The target is a LytR/AlgR family response regulator transcription factor from Flavobacterium gyeonganense, possibly a single domain of it: MRKIFIKDGEKRYFIQLDEIYLIESLENYTRLFFQGTKALQRRSLRQWEEMLDQTIFFRINRTEIINIHYIQELNRTSAGKLEVKLKTGELLEVSNRQAVKLKNINRI

The starting design is a 75-residue helical minibinder: QNEEEKVREAIKIMKRILKRIAKNSSNSDQFDIEAQKAFQKLLEKAEKEGFSEEAIKEVEEAFFEFYQELEKKLQ

The target site includes strand residues K3, I4, F5, K7, R12, F14 and Q41, loop residues M1, R2, R42 and R43, and helix residues L17, Q47, E50 and M51. All structures and binding changes here come from computation, and none has been checked by measurement. Each variant is compared with the parent sequence, the best design up to that point.

How does Q36->N, in the binder's second helix, affect complex formation? The starting design cannot be placed reliably on the target, so Q36 has no known contacts.

Result: Complex formation is predicted to be strongly favoured, and this variant becomes the parent sequence. N36 rests against the target's F5 and M51. The shorter amide may let the helix sit closer.

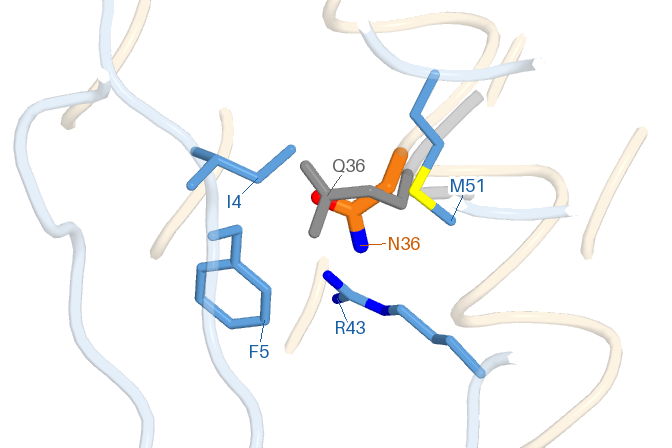
Q36->N near target F5 and M51, with the old side chain gray, the new one orange and target residues blue. Only one of the repeated predictions is pictured each time, with dashes for its possible hydrogen bonds; only those that persist from model to model count as bonds in the text.

Is predicted binding increased, decreased or unchanged by D32->E? In the second helix, D32 forms a salt bridge with target R43.

Result: Decreased, so D32 stays. E32 keeps the bridge and touches target K7, but the binder's E47 loses contact with target R2. The extra methylene may shift the helix.

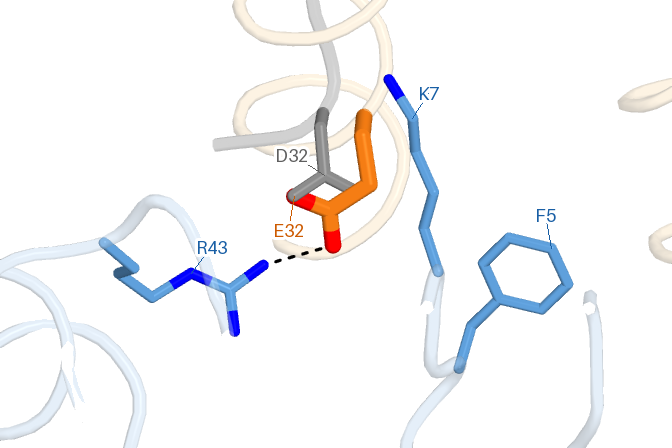
D32->E beside target K7 and R43.

Is the D32->M variant expected to keep, gain or lose binding? Here an uncharged side chain replaces the partner of target R43.

Result: Likely to lose a great deal, and D32 again stays. The binder no longer has a dependable modelled position. Together, the two replacements suggest that both charge and short reach matter here.

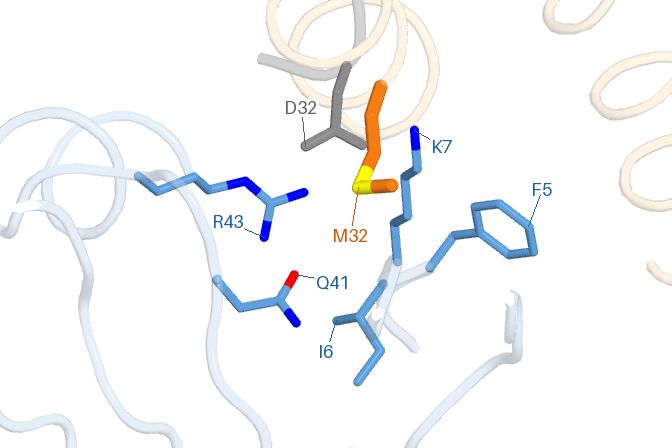
D32->M among target F5, K7 and R43.

Does E44->Q help or harm predicted binding? E44, in the second helix, only grazes target R2.

Result: Neither, really, and the parent sequence stands. Q44 has no lasting target contact, and the binder's Q40, L43 and E47 lose contacts with R2, at little apparent cost.

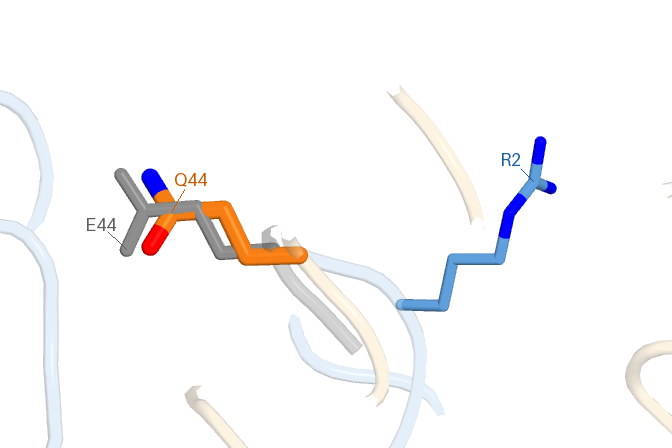
E44->Q near target R2.

Would F64->K make the modelled binder worse or better? F64, in the third helix, lies against target F5, R12 and F14.

Result: Better, and K64 joins the parent sequence. Lysine touches only F5, while the binder's N36 loses contact with F5 and its E47 with R2. These thinner contacts do not explain the gain.

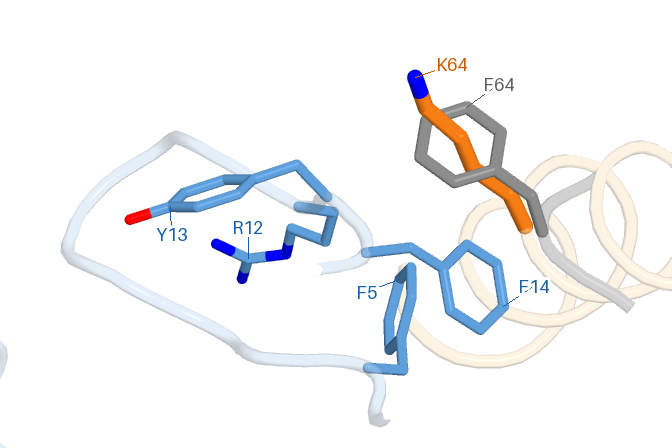
F64->K beside target F5, R12 and F14.

True or false: Y67->F is predicted to cost the binder some binding. Y67, in the third helix, leans on target F5.

Result: False; binding is about the same, and Y67 remains. F67 still meets F5 and also touches target K7, so the hydroxyl seems dispensable.

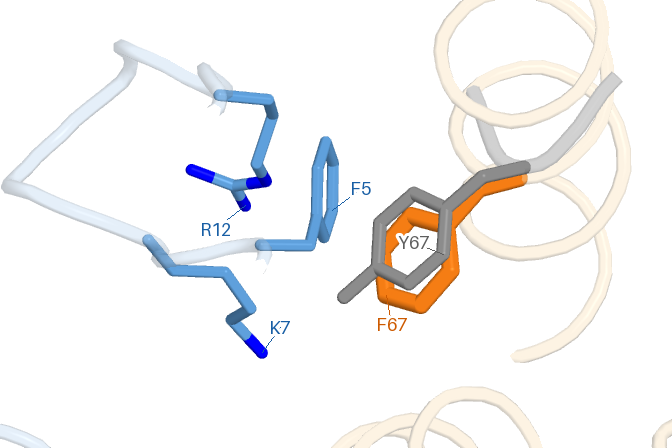
Y67->F beside target F5 and K7.

What does Y67->D do to complex formation? A small acid takes the place of the ring lying on target F5.

Result: Complex formation is predicted to be strongly disfavoured, so Y67 stays. D67 still touches F5 and forms salt bridges with target K7 and R12. However, the binder's D29 loses its bridge to K7, D32 trades R43 for K7, and Q40 loses its hydrogen bond to R2. The new charge pairs probably cannot make up for the missing ring and the rearranged interface.

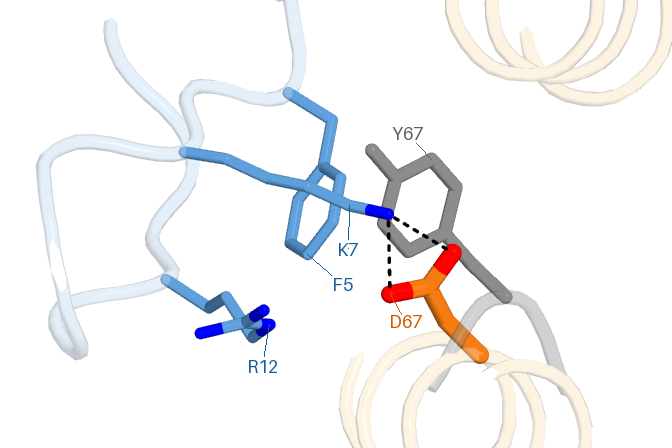
Y67->D among target F5, K7 and R12.

Does I33->M increase predicted binding, decrease it or leave it unchanged? I33, in the second helix, sits against target Q47 and M51.

Result: It decreases it, and the replacement is dropped. M33 touches only Q47. The binder's K37 loses its salt bridge to target E50, and its Q40 loses contacts with R2 and I4. A flexible chain may cover this helical patch less well.

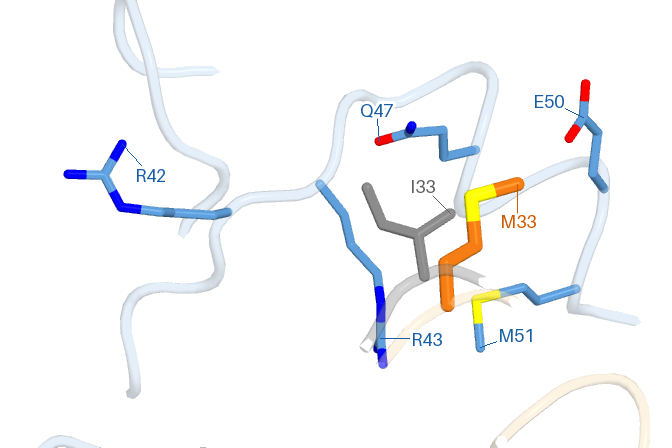
I33->M near target Q47 and M51.

Should the K37->R variant keep, gain or lose binding? K37, in the second helix, pairs with target E50 and touches M51.

Result: Likely to keep it, and K37 is retained. R37 preserves the salt bridge but leaves M51, which the binder's Q40 now touches. Some other contacts lapse, yet either positive side chain appears adequate.

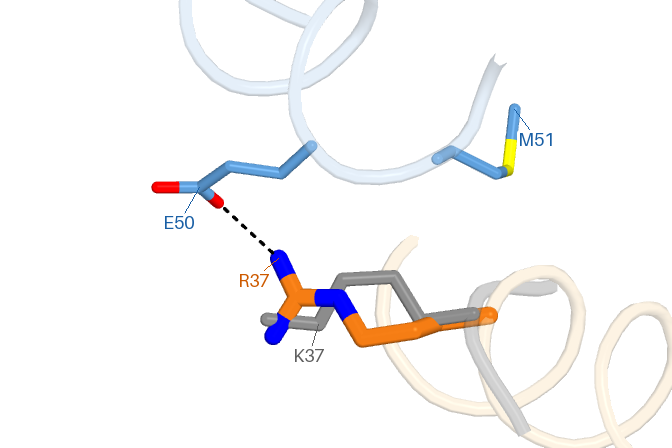
K37->R beside target E50 and M51.

Is I33->F predicted to help or harm? It puts an aromatic ring where isoleucine meets target Q47 and M51.

Result: It helps, and F33 enters the parent sequence. The ring keeps both contacts and extends to target E50, while the binder's K64 gains a hydrogen bond to the R12 backbone. A broad, rigid face probably covers the target helix better than isoleucine or methionine does.

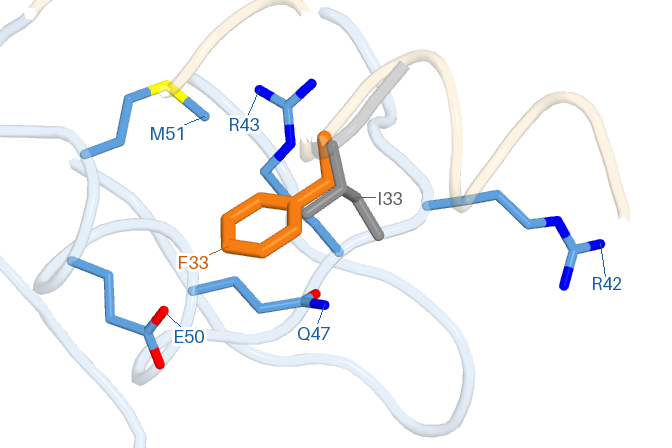
I33->F against target Q47, E50 and M51.

Would predicted binding be worse or better with S28->D? In the second helix, S28 hydrogen-bonds to target K7.

Result: Neither, and S28 stays. D28 only brushes K7, and the binder's D29 loses its salt bridge to that lysine. An added acid evidently need not pair with a nearby base.

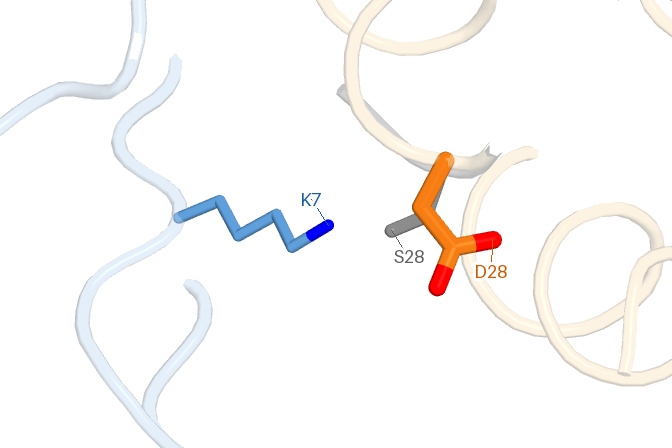
S28->D near target K7.

True or false: F63->L would cost some predicted binding. F63, in the third helix, contacts both F5 and F14 of the target.

Result: True, and the loss is large, so F63 is kept. L63 reaches only F14. The binder's N36 and F39 pick up F5, but polar links from S28 and D29 to target K7, and from Q40 to the K3 backbone, disappear. Leucine is probably too small to span both rings.

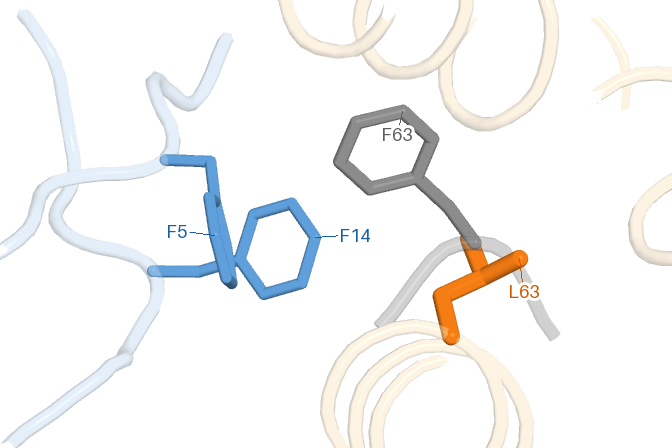
F63->L beside target F5 and F14.

How does complex formation respond to Q68->E? Q68, in the third helix, rests on target R12.

Result: It is predicted to be essentially unaffected, and Q68 remains. E68 touches R12 without forming a salt bridge, which may be why the charge adds nothing. The binder's K64 swaps its hydrogen bond to R12 for simple contact.

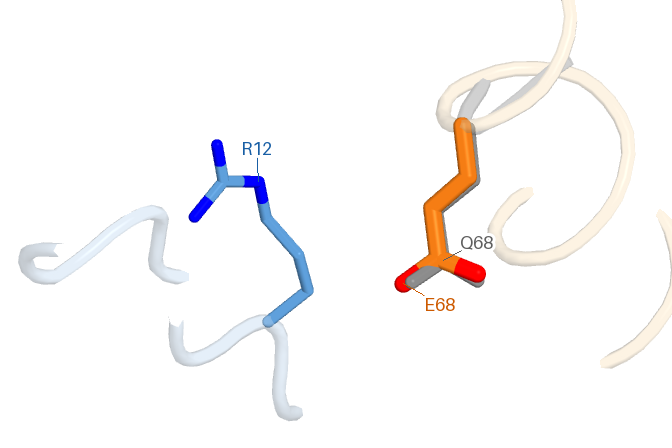
Q68->E beside target R12.

Is predicted binding increased, decreased or unchanged with L43->E? L43, in the second helix, lies along target R2.

Result: About unchanged, so L43 stays. E43 keeps that contact and adds a salt bridge to R2 and a hydrogen bond to the target's K3 backbone. The cost of stripping water from the acid may offset these gains.

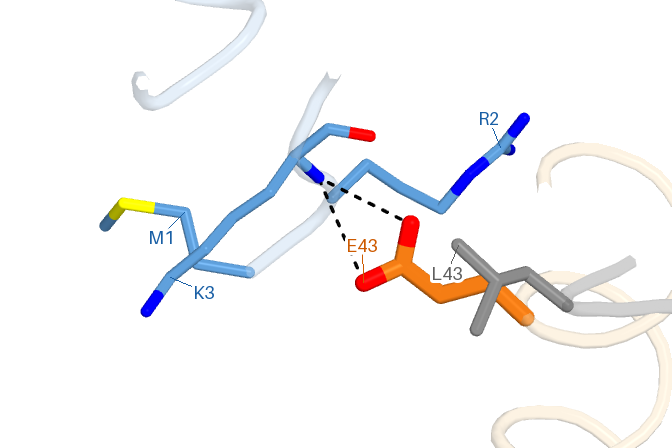
L43->E near target R2 and K3.

Is the S26->K variant expected to keep, gain or lose binding? S26 lies in a binder loop and has no persistent target contact.

Result: Likely to keep it, and the replacement is not adopted. K26 also stays clear of the target, which probably explains the indifference.

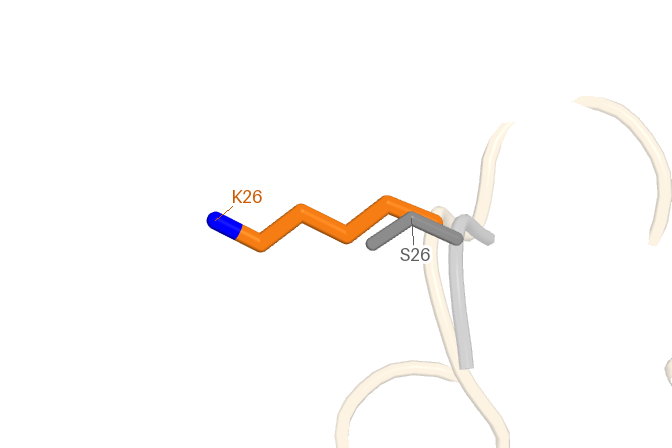
S26->K, with no target residue close enough to draw.

Does E44->A help or harm predicted binding? It trims a second-helix glutamate that just skims target R2.

Result: Neither, really, and E44 remains. A44 skims R2 as well. As with glutamine, removing the charge matters little, suggesting a peripheral position.

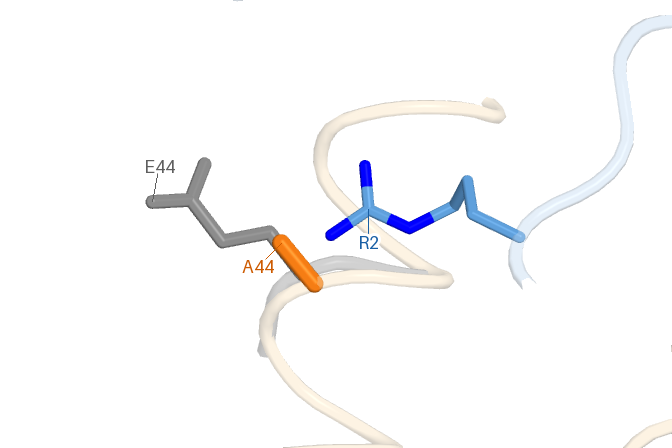
E44->A near target R2.

The best design overall carries Q36->N, F64->K and I33->F. It is predicted to bind far better than the start, with a confidently modelled interface: QNEEEKVREAIKIMKRILKRIAKNSSNSDQFDFEANKAFQKLLEKAEKEGFSEEAIKEVEEAFKEFYQELEKKLQ

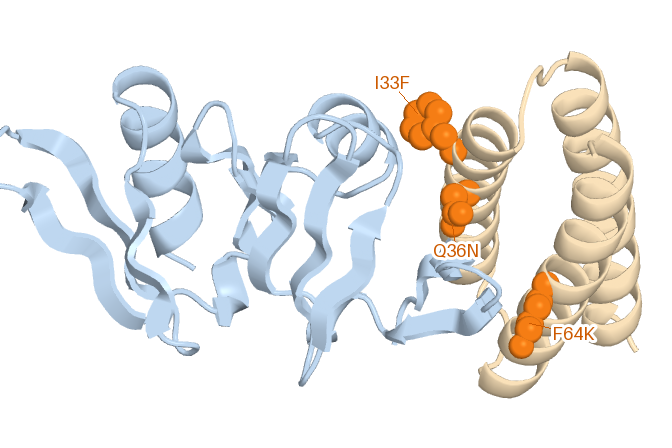
The final complex, with the target pale blue, the binder pale orange and the side chains that differ from the start as orange spheres.

What does this target want from a binder? The predictions favour an aromatic core: F63 across target F5 and F14, tyrosine or phenylalanine at binder position 67 against F5, and F33 over target Q47, E50 and M51. They prefer asparagine to glutamine at position 36, where it hydrogen-bonds to the target's F5 backbone in the final model. At position 64 they prefer lysine to phenylalanine; it ends up lying on F5 and F14 and bonding to the R12 backbone.

Around that core, they favour a short acid at binder position 32 for target R43, and accept lysine or arginine at 37 for target E50. The binder's D29, E47, E60 and E71 pair with target K7, R2, K3 and R12 respectively, though no replacement tests them. Binder positions 26, 28, 43, 44 and 68 tolerate the changes tried. The predictions argue against giving up the rings at 63 and 67, lengthening the side chain at 32 or placing methionine at 33, and extra acids near this basic surface bring no predicted gain.